# Tuning a minibinder against a four-helix bundle

The target is a four-helix bundle protein from Wenzhouxiangella sp. AB-CW3, and the sequence here may be just one domain of it.

Target sequence: MTVWKEGVSLAADICRLTRHFPRQVQFGLGLQMQRSAISVPSNIAEGAARGSEKELLRFLKISRGSLMELDTQIRIASEIELFDQPETLLERIRVQNAKLNALIQTQKAKLL

The site lies on the target's helices. It runs from a largely nonpolar patch around W4, V8 and A12, past C15 and I38, to a polar stretch that includes S39, S42, N43, E46 and R50. An 83-residue minibinder covers it mainly with its second and third helices.

Starting binder: GIEKLRELLREAGVEVSDETLEHLYKALARIYKKLREMLAEDPEIFARVFILAVKNLGKNVGIKLSEEDARKIYEAAEEGLFN

Modelled complex:
């Protein structure tokens, strides 16, 4: 599943980014970003493993929520100058959000 | 194996049904293998991503694993837990 692999790649890059945050924020905002990032692919995998369309839809929505949390956290981190040029990460999130929404719409259609 | 995972969960203060244990074991084994393939050239990041995934999968079945407990599962995976 392509969206899952992209989510893993994003989570890995968030871990690489946040390991360089000052120690005072590594265990606060940094850890929050890592948790949000890993929740995206983890919930996609969990939904797929549950074996029902209803459960898949539920976990895809949880994943989408985590992706939007990460969007906010990236904007905050950039605003307080923990890193520069958030645009590439935000565009990756926008693209992944579009793919996730498409999957959600597909699953909703199956339940009608 | 699967009984080693049960032992690690018990050390973390967690008791699970056979069904939950089997679900976790299969899910963790699948994710471990795929993450190892994807992040093979970055072992520090692989370990970190897997540890976070362990905690998230635990949460999905009502288990709250500490960082330390999730790390023990990672260490067991490197020693053959999912073989």

Every structure and binding effect here is computed; none is measured. Each design makes one or two swaps in the working design, the best binder so far, and replaces it only if predicted to bind better.

## 1. L to Q at position 52

The binder's L52, on helix 3, rests against the target's Q34 and I38. Does glutamine here weaken or strengthen predicted binding?

It weakens it sharply, leaving no reliable model of the complex. With no new contacts to inspect, the cause is unclear, though this particular design may depend on leucine's nonpolar contact.

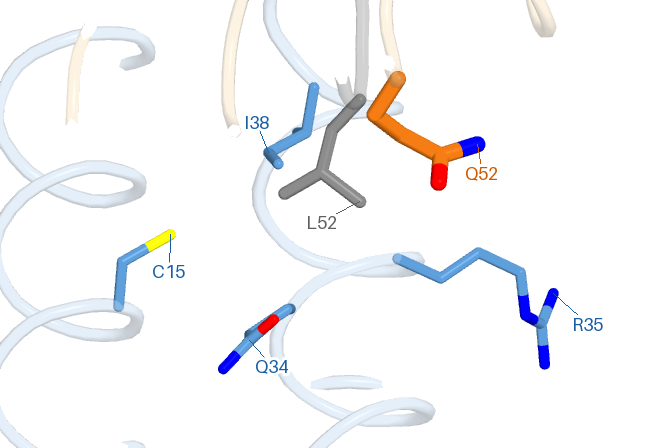
L to Q at position 52 near the target's Q34, R35 and I38, with the old side chain gray, the new one orange and target residues blue. These views use one predicted model apiece and draw its polar contacts as dashes; only those that persist from model to model count as bonds in the text.

## 2. L to Q at position 52, L to D at position 57

The same swap now joins one at the binder's L57, which grazes the target's E46. Is this variant predicted to hold on more tightly?

Seemingly not; its grip loosens greatly and its placement is uncertain. Aspartate could repel E46, but the glutamine alone already does comparable damage.

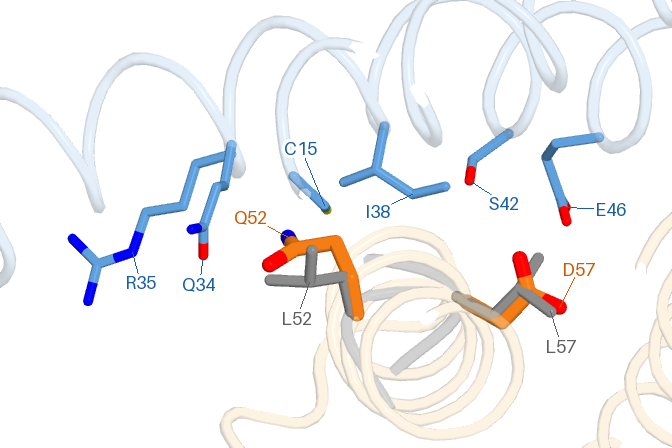
Both swaps, overlaid on the earlier pose, near the target's Q34, I38 and E46.

## 3. H to N at position 23

On helix 2, the binder's H23 hydrogen-bonds to the target's E46. Which is predicted to bind more strongly, the asparagine variant or the working design?

The working design, by far; the variant finds no convincing position. Asparagine can form hydrogen bonds too, but probably lacks the reach and surface of a ring.

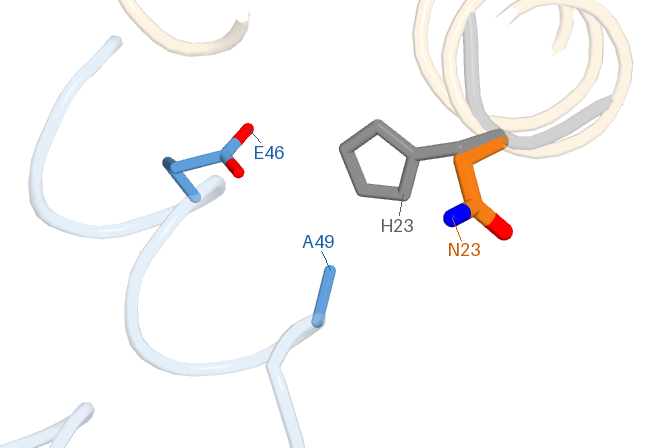
H to N at position 23, overlaid on the earlier pose, beside the target's E46 and A49.

## 4. R to S at position 48

The binder's R48, on helix 3, lies against the target's C15 and hydrogen-bonds to its Q34. Which way does predicted affinity move with serine?

Steeply downward, with no dependable docking. Serine is likely too short to maintain either contact.

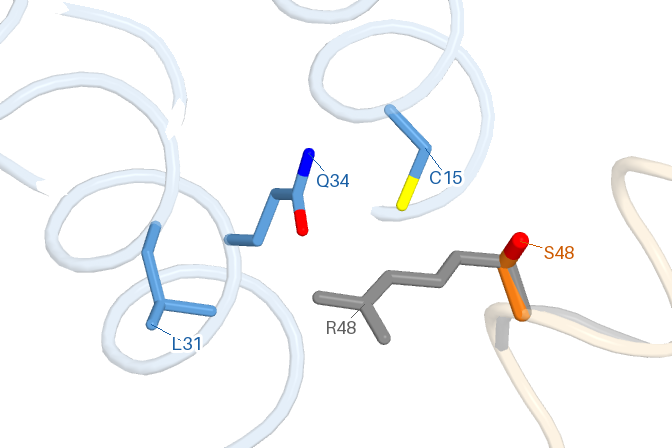
R to S at position 48, overlaid on the earlier pose, near the target's C15 and Q34.

## 5. I to Y at position 45

The binder's I45, on helix 3, nestles among the target's A12, C15 and R16. What verdict describes the predicted effect of tyrosine?

Decline. The drop is large and the binding mode unresolved. A space that suits isoleucine may be too tight for a long, rigid aromatic side chain.

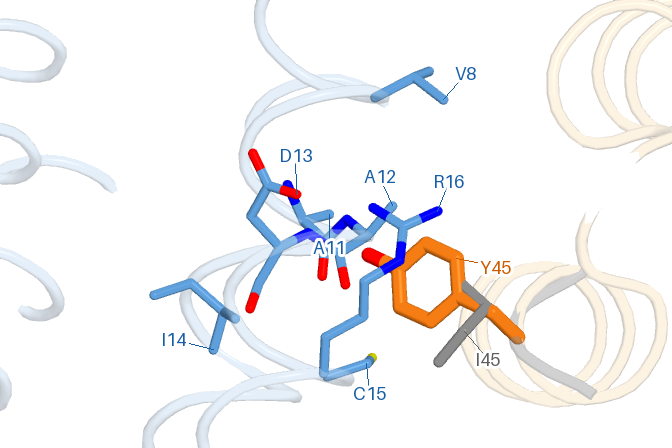
I to Y at position 45, overlaid on the earlier pose, among the target's A12, C15 and R16.

## 6. R to Y at position 48, N to D at position 56

The binder's R48 meets the target's C15 and Q34, while its N56, further along helix 3, hydrogen-bonds to the target's S39 and touches S42. What impact are these swaps expected to have on binding?

Strongly negative, most likely, and no trustworthy complex emerges. Tyrosine lacks arginine's flexibility, and aspartate trades a hydrogen-bond donor for a charge. Either could be responsible.

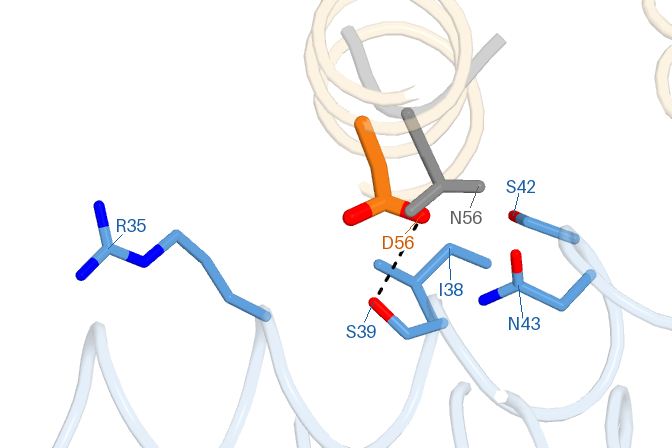
N to D at position 56, near the target's S39, S42 and N43.

## 7. N to S at position 56

This time the binder's N56, partner to the target's S39 and S42, changes alone. Does serine weaken or strengthen modelled binding?

It weakens it severely, and the binder cannot be placed with confidence. Being polar seems insufficient here; asparagine's length and amide group probably both matter.

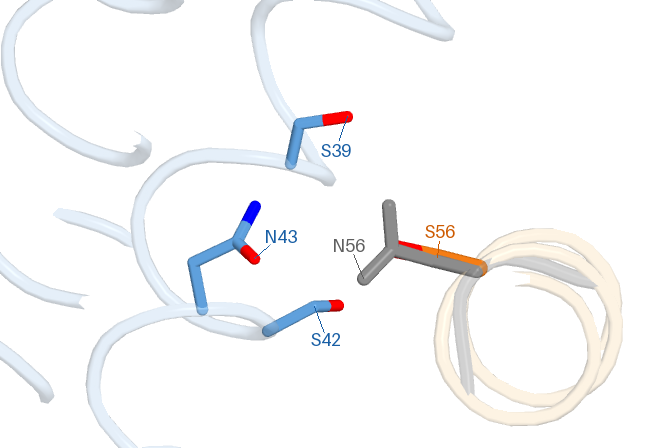
N to S at position 56, facing the target's S39, S42 and N43.

## 8. V to A at position 49

The binder's V49, on helix 3, sits against the target's A12. Is the alanine variant predicted to hold on more tightly?

Seemingly not; its grip is much looser, with no clear docking position. Removing two methyl groups may leave a gap that the target's small alanine cannot fill.

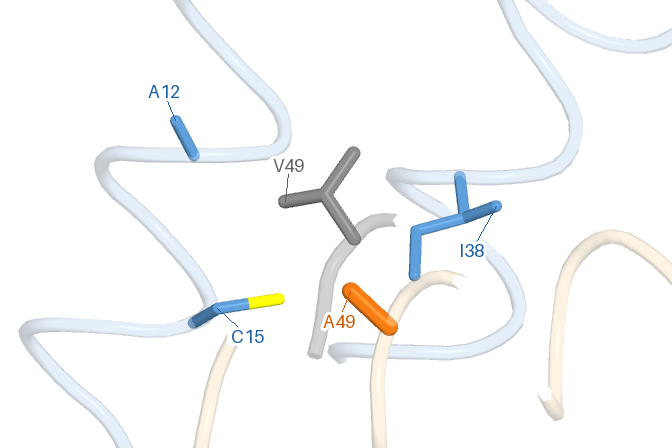
V to A at position 49, near the target's A12, C15 and I38.

## 9. A to V at position 53, L to F at position 57

On helix 3, the binder's A53 contacts the target's I38, and its L57 just brushes the target's E46. Does the variant or the working design come out stronger in the predictions?

The variant appears stronger and becomes the working design. Its F57 settles against the target's S42, while V53 only skims I38 and S42. Elsewhere, the binder's I31 and L35 gain contact with the target's W4, and its V49 with the target's I38. The added bulk may seat the whole binder better, though neither swap can be credited alone.

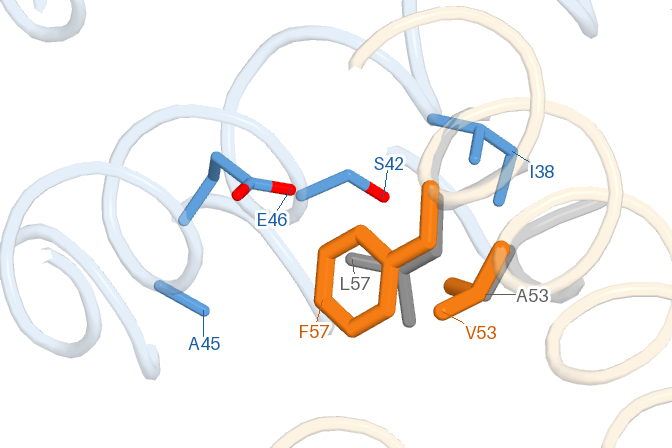
A to V at position 53 and L to F at position 57, beside the target's I38, S42 and E46.

## 10. L to P at position 39

The binder's L39, on helix 2, has only glancing contact with the target's V8 and A12. Where does proline send predicted affinity?

Far downward, without a credible bound arrangement. Proline lacks the backbone hydrogen that helices rely on, so it may distort the neighboring binder residues that cover the target's W4 and V8.

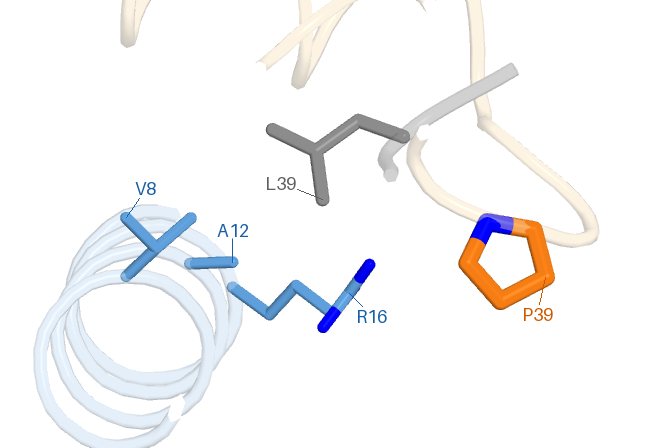
L to P at position 39, overlaid on the earlier pose, near the target's V8 and A12.

## 11. H to Y at position 23

The binder's H23 hydrogen-bonds to the target's E46 and now also touches its A49. What does tyrosine do to predicted binding?

Improvement. The swap is carried forward. Y23 hydrogen-bonds to the target's E46 and R50 and lies against both, as well as A49, although the binder's F57 loses contact with the target's S42. The longer ring probably helps by covering more surface and presenting a hydroxyl that can both donate and accept hydrogen bonds.

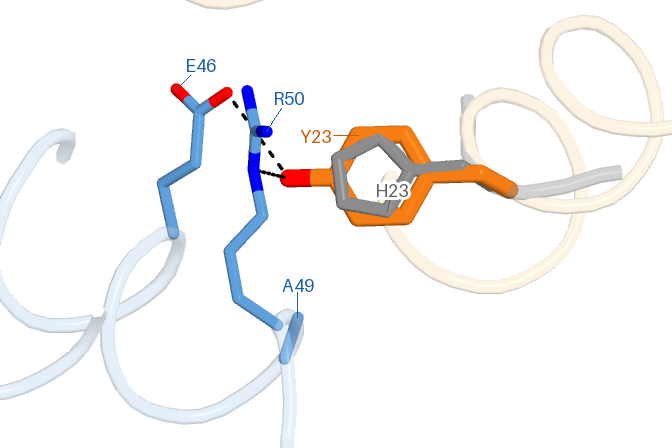
H to Y at position 23, with the target's E46, A49 and R50.

## 12. L to N at position 52

The binder's L52 still leans on the target's Q34 and I38. How would you describe asparagine's predicted impact?

Very negative, most likely, with the complex left poorly defined. Asparagine may bring its polar end close to I38 without enough nonpolar stem to cover it.

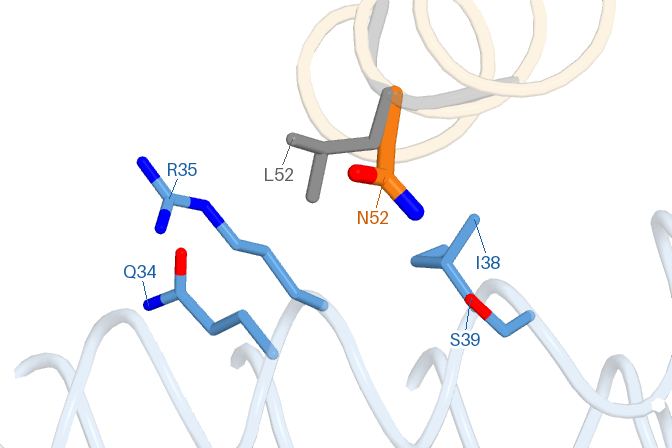
L to N at position 52, overlaid on the earlier pose, near the target's Q34, R35 and I38.

## 13. L to Q at position 52

The first swap returns, replacing the binder's leucine against the target's Q34 and I38 in a design that now carries Y23, V53 and F57. Does it weaken or strengthen predicted binding?

It strengthens it, and Q52 joins the working design. Glutamine keeps contact with the target's I38 and trades Q34 for R35. The binder's L39 gains contact with the target's V8, while Y23 stops packing against the target's E46 and N56 loses a hydrogen bond to the target's N43.

Glutamine's extra carbon over asparagine may let it cover I38 while keeping its amide exposed. The contacts don't explain the reversal from design 1, but the intervening swaps evidently change what suits this position.

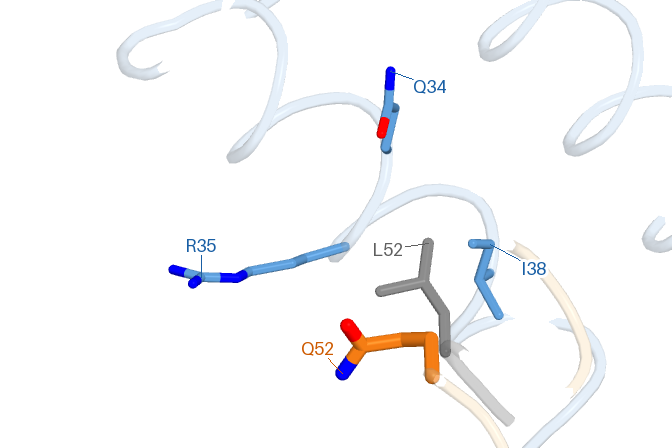
L to Q at position 52, beside the target's Q34, R35 and I38.

## 14. F to L at position 57

The binder's F57 now rests on the target's E46. With leucine restored, is the variant predicted to hold on more tightly?

Seemingly not; its grip loosens a great deal. Leucine still meets E46, and the binder's Y23 even regains its packing there, so the contacts don't explain the loss. Phenylalanine matters in this design, perhaps because its ring fills space or braces the binder.

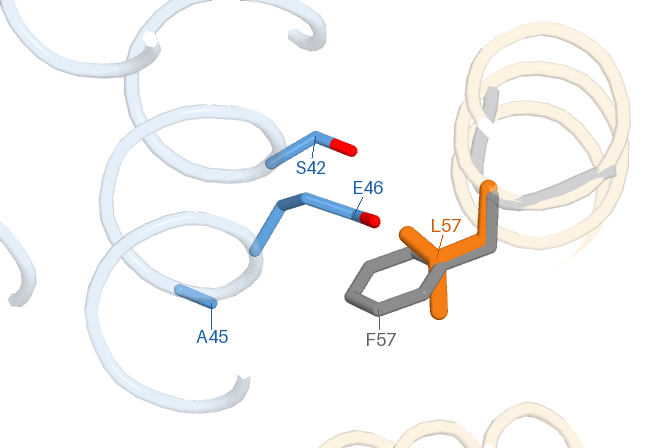
F to L at position 57, near the target's S42, A45 and E46.

## 15. R to K at position 48, V to A at position 49

The binder's R48 hydrogen-bonds to the target's Q34, and its V49 contacts the target's I38. Which is predicted to bind better, this double variant or the working design?

The working design, by a wide margin; the variant's placement is unreliable. Lysine keeps the charge but not arginine's hydrogen-bonding geometry. Still, the alanine swap hurts by itself in design 8, so lysine's share is unknown.

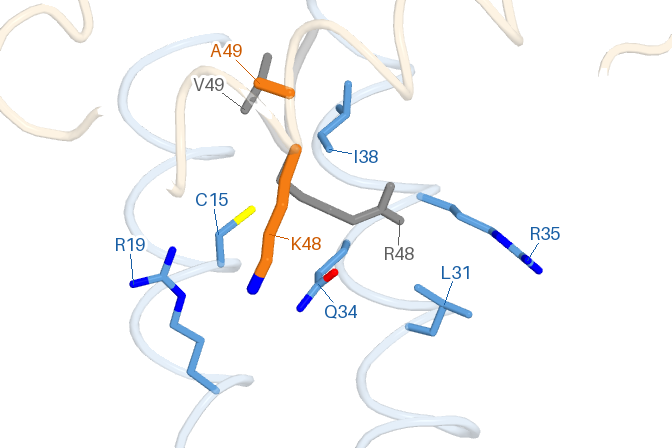
Both swaps, overlaid on the earlier pose, near the target's C15, Q34 and I38.

## 16. E to A at position 44

The binder's E44, on helix 3, forms a salt bridge with the target's R19 in the starting design but now scarcely reaches it. Which way does alanine move predicted affinity?

Nowhere much; it stays about level, and E44 is kept. Alanine makes no lasting contact with the target, suggesting that this charge pair now contributes little.

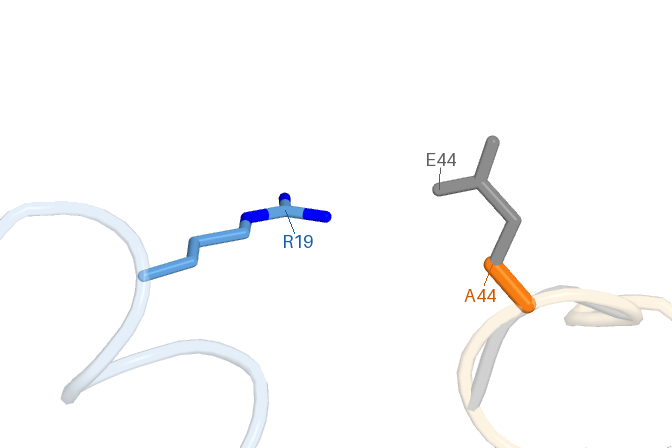
E to A at position 44, with the target's R19.

## 17. Q to I at position 52, N to Q at position 56

The binder's Q52 lies against the target's R35 and I38, and its N56 hydrogen-bonds to the target's S39 and S42. What verdict sums up the predicted effect of swapping both?

Decline. It is a steep one, with no well-supported complex. Branched isoleucine may fit poorly, or glutamine may overshoot the serines; this pair cannot separate the two possibilities.

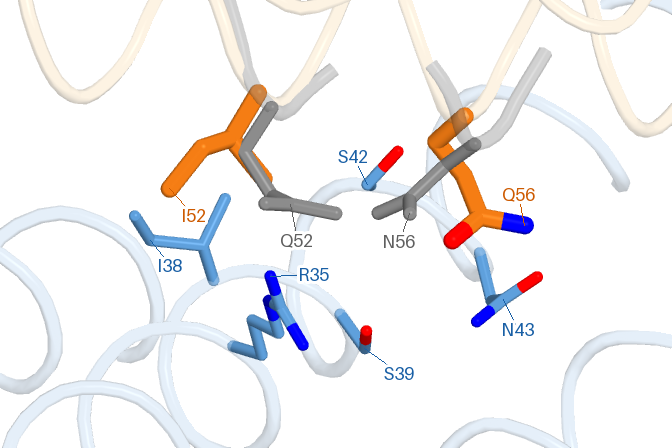
Q to I at position 52 and N to Q at position 56, near the target's R35, I38, S39 and S42.

## 18. N to R at position 56

The binder's N56 touches the target's S42 and hydrogen-bonds to both S39 and S42. What impact on binding would you expect from arginine?

Heavily negative, the prediction suggests. R56 still touches S42 but loses the hydrogen bonds to both serines. The binder's F57 gains contact with the target's A45, while Y23 loses its hydrogen bond to the target's R50. Arginine is probably too long for a spot that fits a compact amide.

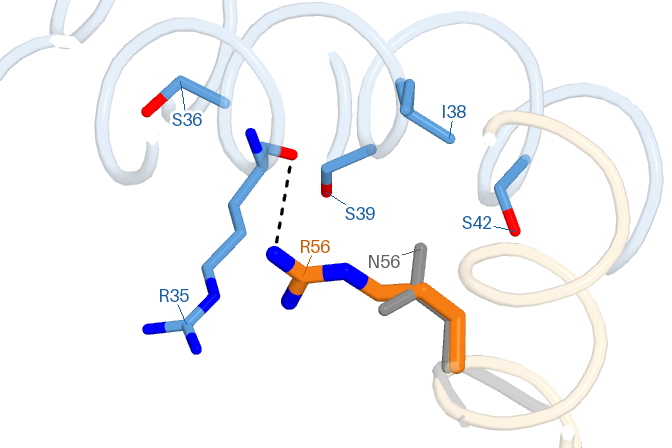
N to R at position 56, near the target's R35, S39 and S42.

## What this target wants from a binder

The best binder is design 13, which carries Y23, Q52, V53 and F57. It is predicted to bind far better than the starting design, with a confidently modelled interface.

Final binder: GIEKLRELLREAGVEVSDETLEYLYKALARIYKKLREMLAEDPEIFARVFIQVVKNFGKNVGIKLSEEDARKIYEAAEEGLFN

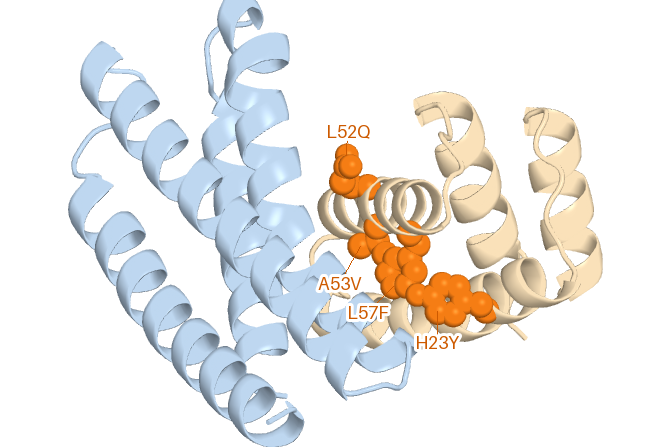
The final complex, with the target pale blue, the binder pale orange and the changed side chains as orange spheres.

The predictions favor snug nonpolar contacts over the target's W4, V8, A12 and I38. The binder's L35, M38 and L39 cover the W4 and V8 patch, while I45 and V49 supply compact, branched side chains near the center. Its R48 reaches the target's Q34, and its Q52 suits the target's R35 and I38, though glutamine is favored only with the other three swaps present.

At the polar end, they favor tyrosine at binder position 23 for the target's E46 and R50, asparagine at 56 for its S39 and S42, and phenylalanine at 57, tested alongside valine at 53. The binder's N60 hydrogen bonds and the salt bridge from its D42 to the target's R16 persist in the models but go untested, while its E44 appears dispensable.

The predictions argue against shrinking binder positions 23, 48, 49 or 57, putting tyrosine at 45 or asparagine at 52, replacing N56, and introducing proline into helix 2 at position 39.